How do you get a small helical protein to hold on to a surface made largely of loops? That is the problem at this site on pantothenate synthetase from Campylobacterota, where greasy side chains lie among acidic ones and stretches of exposed backbone. Covering the greasy parts is favorable, but every polar group that loses its water needs a new partner.

The target sequence is: MIVARDISEFQRARALLGASVGFVPTMGALHAGHSSLIQQAKAHNEATIVSIFVNPTQFLEGEDWDAYPRQEMHDLAMCQSLGVDIVFMPTIEAMYGSDELAIMAPCKAGYVLEGATRPGHFGGMLQIVMKLLNLTRPTRAYFGKKDAQQLALIIKMVKEYFMNVKIVPCEIVRDESGLALSSRNAYLSTTQKVQALALSQSLHRASSLIEQNQLDCAILKEQILEVLQGVDRVDYAEIVNRNFEVIQTIDKNNTIILVAAYLGTTRLIDNLWV

The starting design, a 66-residue minibinder, is: DIIEKYKGFSALEIYRVGIEDLRKKIKEIASEPYSEADQLEIHFLTLQAKQEVHEIIEALKAAKEQ

Co-folded model of the target and the binder:
């Protein structure tokens, strides 16, 4: 396994790989959700690249920034054990420059839901992903569905800029109770972990109603919000198409149901693709 | 003055401060739903914040090399 920390090192290591390359971009602090993505990349490609880049724009207010550097040895050990060929660990200075070109997120899809909570964030995210995809030149890039709005925007960017990469959406990895795996779960008390199940349970209720041919989005949102009464505060519950436009009737294979809620000061997100 | 204010900060810590300041500026000028004019101003504020962070990092690097 090659660990590259600057652009020149990475480009030399990349040049040794064949045509079939799987790419898994991460912020580090790897868990079973990330190992699932890496295993899929390994199964479908001759070589696998993992990036670990701590993007400062993705931290929530009050999160422990100091935790990330201490996980490098764990993250590298996991990548080694999974048979990753290259780990790319660029510095912030390598990825950002003065007076650089910038990507602006789409006016609607980039500024609602998560984009309303963090206005301007998705432009920065798209710019970093664009740089990583151009550097790694993968056949396939693997993203978890947990960050559904981010994933939808990446798919849009790749399509609109005619990029030669297949974006592979990967299912949310959950614990035994059904809670989506997240580094933020470490902030939850035992009681809050039980409360957090309301997110997945609300989506399960919506899924069951849709299977029974209830397609009215107003009724579905009411049922979702009823289940979410178990959380401390609901940030949003929305039903949108794949362009992040609000819809009134479920459009199968073109619908995403998204929830965001607080348990104390910890904010969790979850979603269902229909 | 910048060097004294940010003495001992890592690049990541400087970016965090810049992002917190950016979030405050955005709250002063706009709230959801964001108009197209708001989105353009948020974009320019973000570019200005990134440029300022880069300048602080370069200034600290230059001072350390003396």

Every structure and outcome here is computed rather than measured, with each effect read from a comparison of predicted interfaces. Each trial makes one or more replacements in the running best. At first that is the starting design, which cannot be placed on the target with any confidence.

Trial 1 is L47M, in the binder's third helix, where Leu47 has no contacts we can trust. If the binder takes on L47M, its engagement with the target is predicted to stay about the same, so leucine remains. The variant has no reliable placement either. A more flexible nonpolar side chain of similar size apparently does little to settle it.

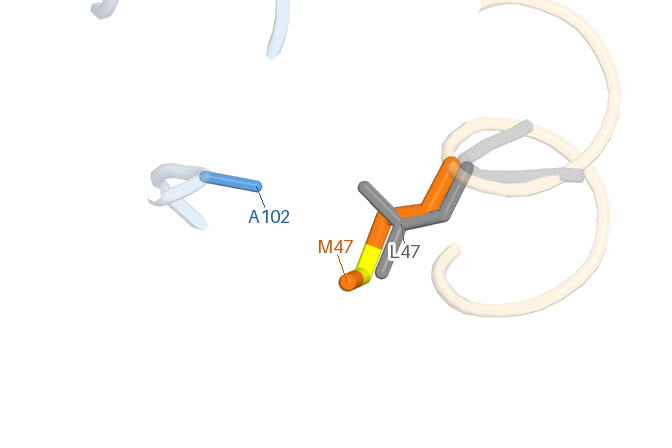
L47M near the target's Ala102, with the old side chain in gray, the new one in orange and the target in blue. These views use one predicted model apiece and draw its polar contacts as dashes; only those that persist from model to model count as bonds in the text.

Trial 2 moves to the second helix with R16H, where the partners of Arg16 are equally uncertain. Introducing R16H keeps the predicted affinity about where it was, and arginine stays. Histidine is shorter and mostly uncharged, but with neither design clearly docked, there are no contacts to interpret.

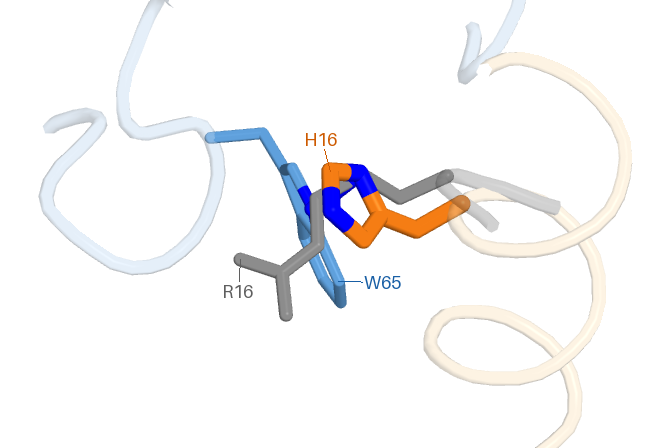
R16H beside the target's Trp65.

Trial 3 is K50R, at a third-helix lysine with no established partner. Were the binder to take on K50R, the expected result would be no real change in binding, so Lys50 is retained. The positive charge survives the replacement, and so does the uncertainty about where the binder sits.

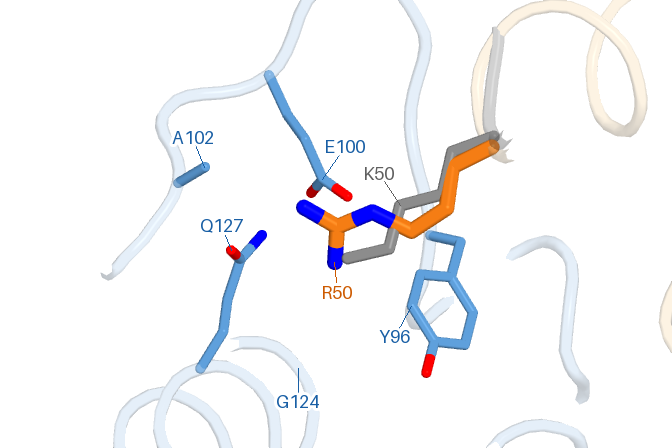
K50R with the target's Tyr96, Glu100, Ala102, Gly124 and Gln127.

Trial 4 tries L12I in the second helix, again without dependable contacts for the old residue. Modelled binding by the L12I variant resembles that of the running best, which is still the starting design. Moving the side chain's branch closer to the backbone leaves the complex unresolved.

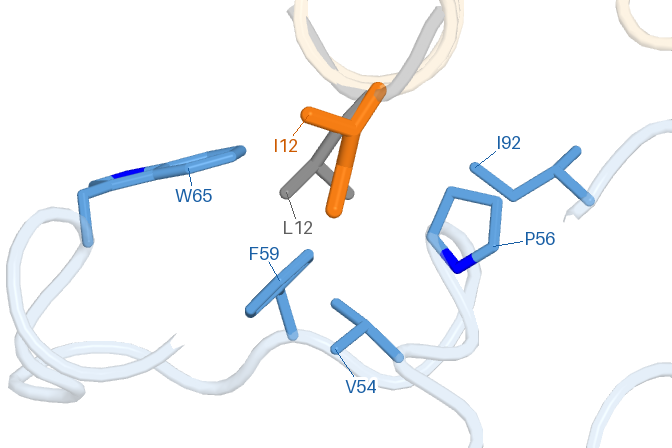
L12I among the target's Val54, Pro56, Phe59, Trp65 and Ile92.

Trial 5 is I19F, which puts an aromatic ring on the second helix in place of an isoleucine with no assignable contacts. If the binder takes on I19F, its engagement is predicted to be enhanced, and this variant becomes the running best. The binder now has a defined position, with Phe19 resting against the target's Thr57. The broad, flat ring probably offers that loop a better surface than isoleucine does.

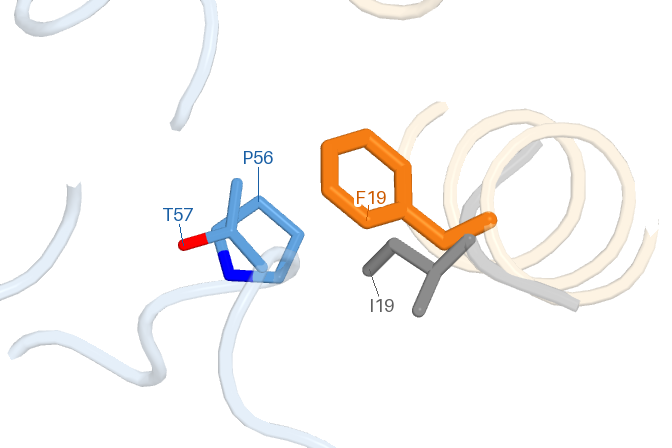
I19F next to the target's Pro56 and Thr57.

Trial 6 is Q51R. From the third helix, Gln51 hydrogen-bonds to the target's Ser98 and to the backbone of its Asp99. Introducing Q51R leaves the computed affinity roughly unchanged, and the replacement is not kept. Arg51 finds no lasting partner, while the binder's His54 comes to lie against the target's Tyr96. That new contact may offset the lost hydrogen bonds.

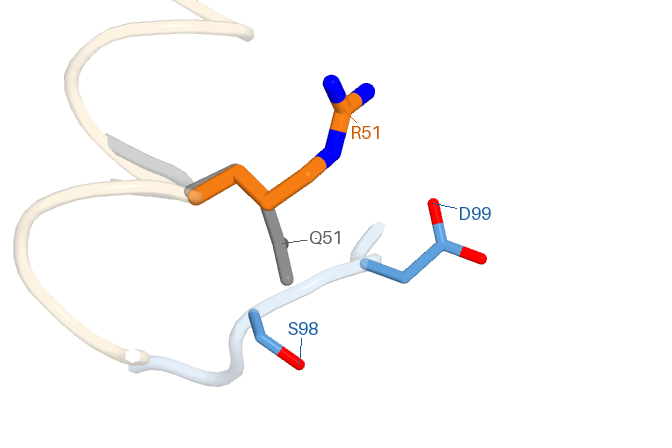
Q51R alongside the target's Ser98 and Asp99.

Trial 7 combines L12Y+R23M+A59L. Leu12 nestles among the target's Pro56, Phe59, Trp65 and Ile92, and Arg23, also on the second helix, grazes the target's Phe59 and Glu61. Ala59, on the third, has no regular partner. Were the binder to take on all three, the predicted result would be weaker binding, so they are dropped. The variant loses its defined position. Tyrosine may be too large and polar for the niche around Leu12, but this trial cannot separate the three effects.

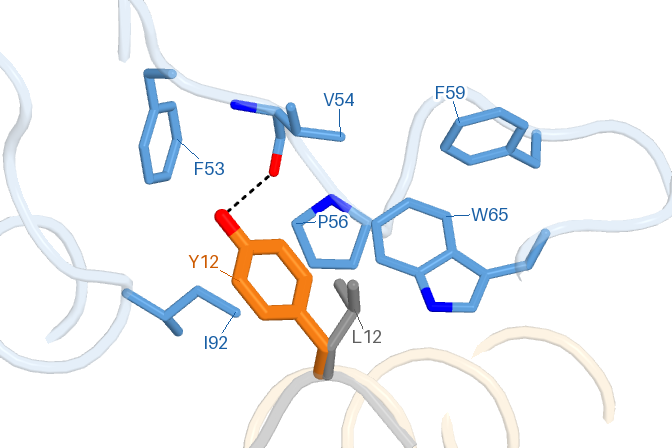
L12Y among target residues including Pro56, Phe59, Trp65 and Ile92.

Trial 8 is R23K+Q51R+I57F. It alters the light contact of Arg23, the hydrogen bonds of Gln51, and third-helix Ile57, which just reaches the target's Glu93. Predicted binding by this variant trails that of the running best, and it is set aside. Its placement is uncertain. Since Q51R alone is neutral in this same background, suspicion falls on the other two replacements or on the combination.

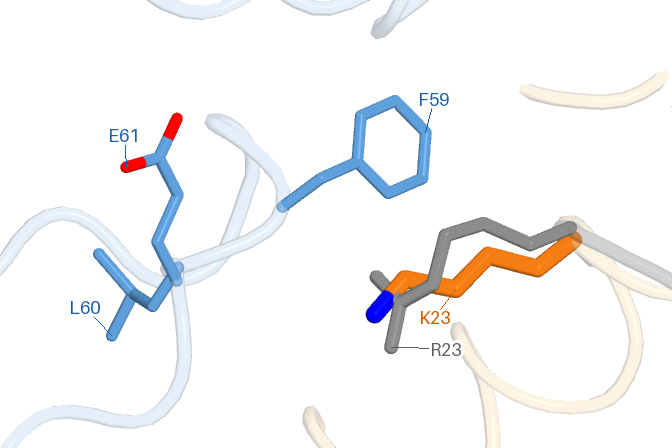
R23K near the target's Phe59, Leu60 and Glu61.

Trial 9 is E13L+R23I+K50R. Glu13, on the second helix, has no consistent contact, and Arg23 only brushes the target. Lys50 lies against the target's Tyr96 and forms a salt bridge with its Glu100. If the binder takes on this set, its engagement is predicted to be severely impaired, so the running best stands. No trustworthy complex emerges. Arginine might fit the lysine's niche poorly, or trading two charged residues for greasy ones might disturb the second helix. The neutral result for K50R in trial 3 cannot decide this, because that design had no defined interface to lose.

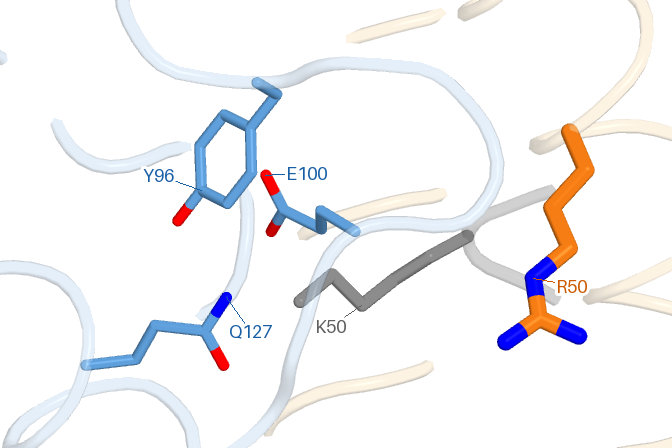
K50R, with the variant laid onto the earlier design's pose, near the target's Tyr96, Glu100 and Gln127.

Trial 10 is S10T, in the binder loop leading into the second helix, where Ser10 makes no sustained contact with the target. Introducing S10T sharply lowers the predicted affinity, and serine stays. The binder can no longer be placed reliably, which the contacts do not explain. One possibility is that threonine's extra methyl group disturbs the turn into the helix.

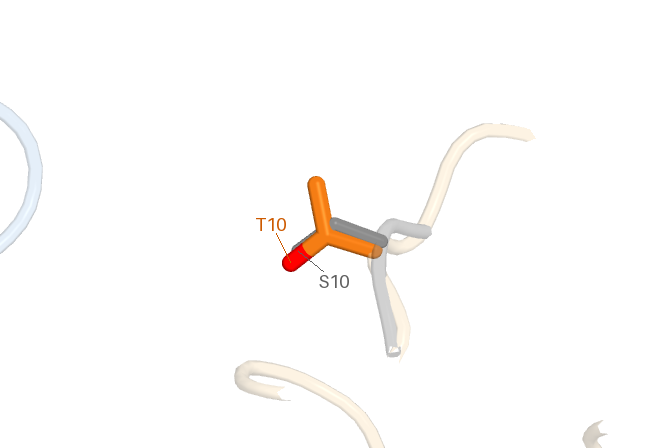
S10T, with the variant laid onto the earlier design's pose and no target residue close enough to draw.

Trial 11 changes the next residue with A11N. Ala11, on the second helix, sits against the target's Ile92. Were the binder to take on A11N, the expected result would be a decline in binding, so alanine is retained. The docking again becomes uncertain, plausibly because a larger, polar amide is a poor match for a close nonpolar contact.

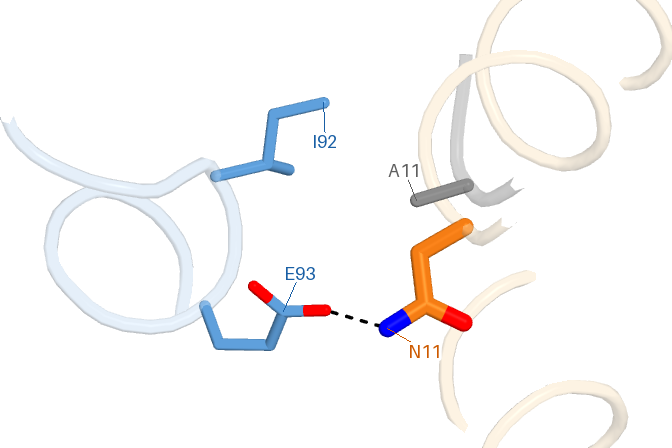
A11N beside the target's Ile92 and Glu93.

Trial 12 is T46F+E58D, at two third-helix positions that have no stable contact with the target. Computed binding by this variant surpasses that of the running best, and both replacements carry forward. Phe46 lies over the target's Gly120, and Asp58 skims its Ser98. Elsewhere, the binder's Tyr34 and His54 meet the target's Tyr111 and Tyr96 respectively, while the binder's Gln51 loses its hydrogen bond to Ser98. Glycine leaves the backbone accessible to a flat ring, which makes Phe46 an appealing explanation, though neither replacement is tested alone.

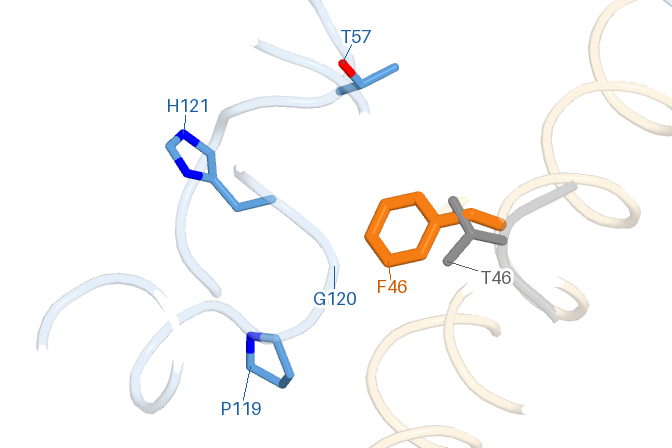
T46F with the target's Thr57, Pro119, Gly120 and His121.

Trial 13 is Q39K, early in the third helix. Gln39 leans on the target's Cys107 and Tyr111 and hydrogen-bonds to the Cys107 backbone. Introducing Q39K roughly preserves the modelled affinity, so the running best is unchanged. Lys39 makes the same contacts, presumably because it too has a long stem ending in a hydrogen-bond donor. The binder's Arg23 gains a hydrogen bond to the backbone of target Phe59, and binder Leu47 meets target Ala102, but binder Tyr34 parts from target Tyr111. These shifts may cancel out.

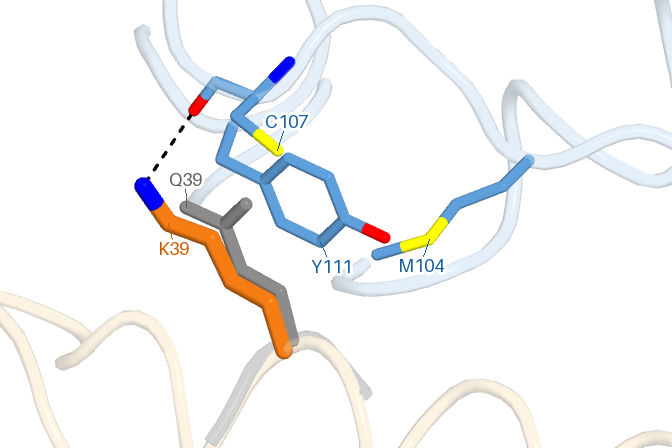
Q39K near the target's Met104, Cys107 and Tyr111.

Trial 14 returns to Q51R. In the current running best, Gln51 rests against the target's Ser98 and hydrogen-bonds to the backbone of its Asp99. Were the binder to take on Q51R now, the predicted result would be an improvement in binding, and the replacement is kept. Arg51 only grazes Ser98, so its contacts do not account for the gain. The difference from trial 6 suggests that background matters: after T46F+E58D, glutamine has already lost its bond to Ser98 and may be cheaper to give up.

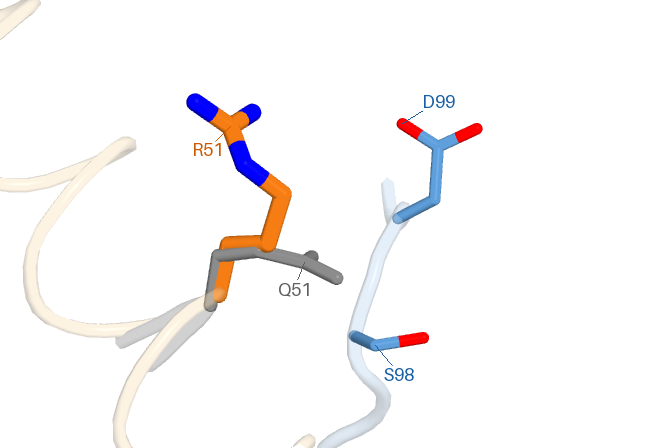
Q51R with the target's Ser98 and Asp99.

Trial 15 is G18I+L22A+Q39K. Gly18 and Leu22, on the second helix, have no persistent target contacts, while Gln39 still holds the target's Cys107 and Tyr111. Predicted binding by this variant exceeds that of the running best, and all three are adopted. Ile18 and Ala22 find no steady partners, and Lys39 reproduces the glutamine's contacts. The binder's Lys50 now also presses against target Glu100, while binder Ile57 leaves target Glu93. With Q39K neutral in trial 13, the gain may come from changes within the binder, such as removing a flexible glycine from a helix, but no single replacement can be credited.

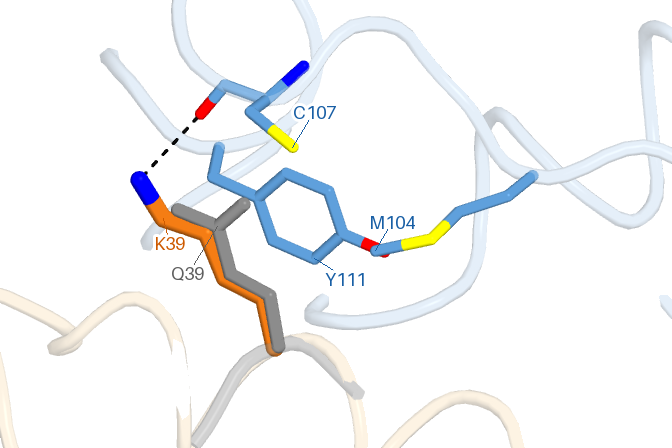
Q39K beside the target's Met104, Cys107 and Tyr111.

That variant is the best overall. It carries G18I+I19F+L22A+Q39K+T46F+Q51R+E58D, has a confidently modelled interface, and is predicted to bind far better than the starting design.

Its sequence is: DIIEKYKGFSALEIYRVIFEDARKKIKEIASEPYSEADKLEIHFLFLQAKREVHEIIDALKAAKEQ

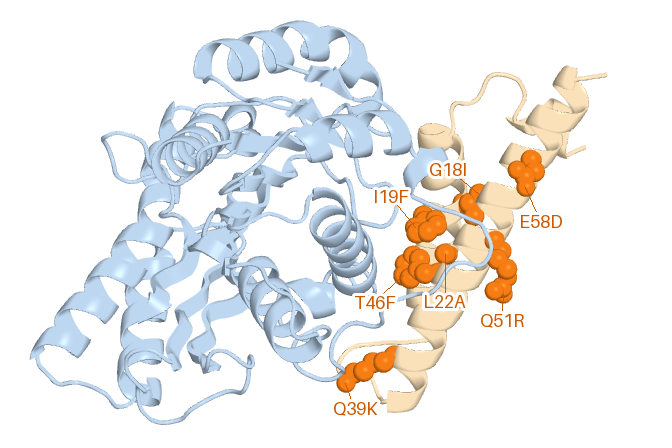
The whole final complex, with the target in pale blue, the binder in pale orange and the side chains that differ from the start as orange spheres.

For this target, the predictions favor a binder that spreads its contacts along two helices. On the second helix, the clearest preference is for phenylalanine at position 19, against the target's Thr57. A small side chain suits position 11, next to the target's Ile92, while the binder's Leu12 and Tyr15 together cover the target's nonpolar patch of Val54, Pro56, Trp65 and Ile92. Around these, binder Arg16 forms a salt bridge with target Asp66, and binder Arg23 lies on target Phe59 while hydrogen-bonding to the neighboring Gln58 backbone.

On the third helix, position 39 accepts a long hydrogen-bond donor, either glutamine or lysine, for the target's Cys107 backbone. The binder's Leu40, Ile42, His43, Phe46 and Leu47 supply a mostly nonpolar face for the target's Ala102, Met104, Pro119 and Gly120, and Tyr34 in the preceding binder loop extends it to the target's Ala116. Lysine at position 50 serves both Tyr96 and Glu100 on the target, while the binder's Arg51 and His54 line the target loop from Tyr96 to Ser98. Many of these roles rest on the modelled structure alone, and arginine at position 51 is favored only once T46F+E58D is present.

The predictions argue against asparagine at binder position 11 and, strongly, against threonine at position 10, even though the serine there has no steady target contact. They also advise caution with tyrosine at position 12, arginine at position 50 and replacing Arg23, although those setbacks all come from combined replacements.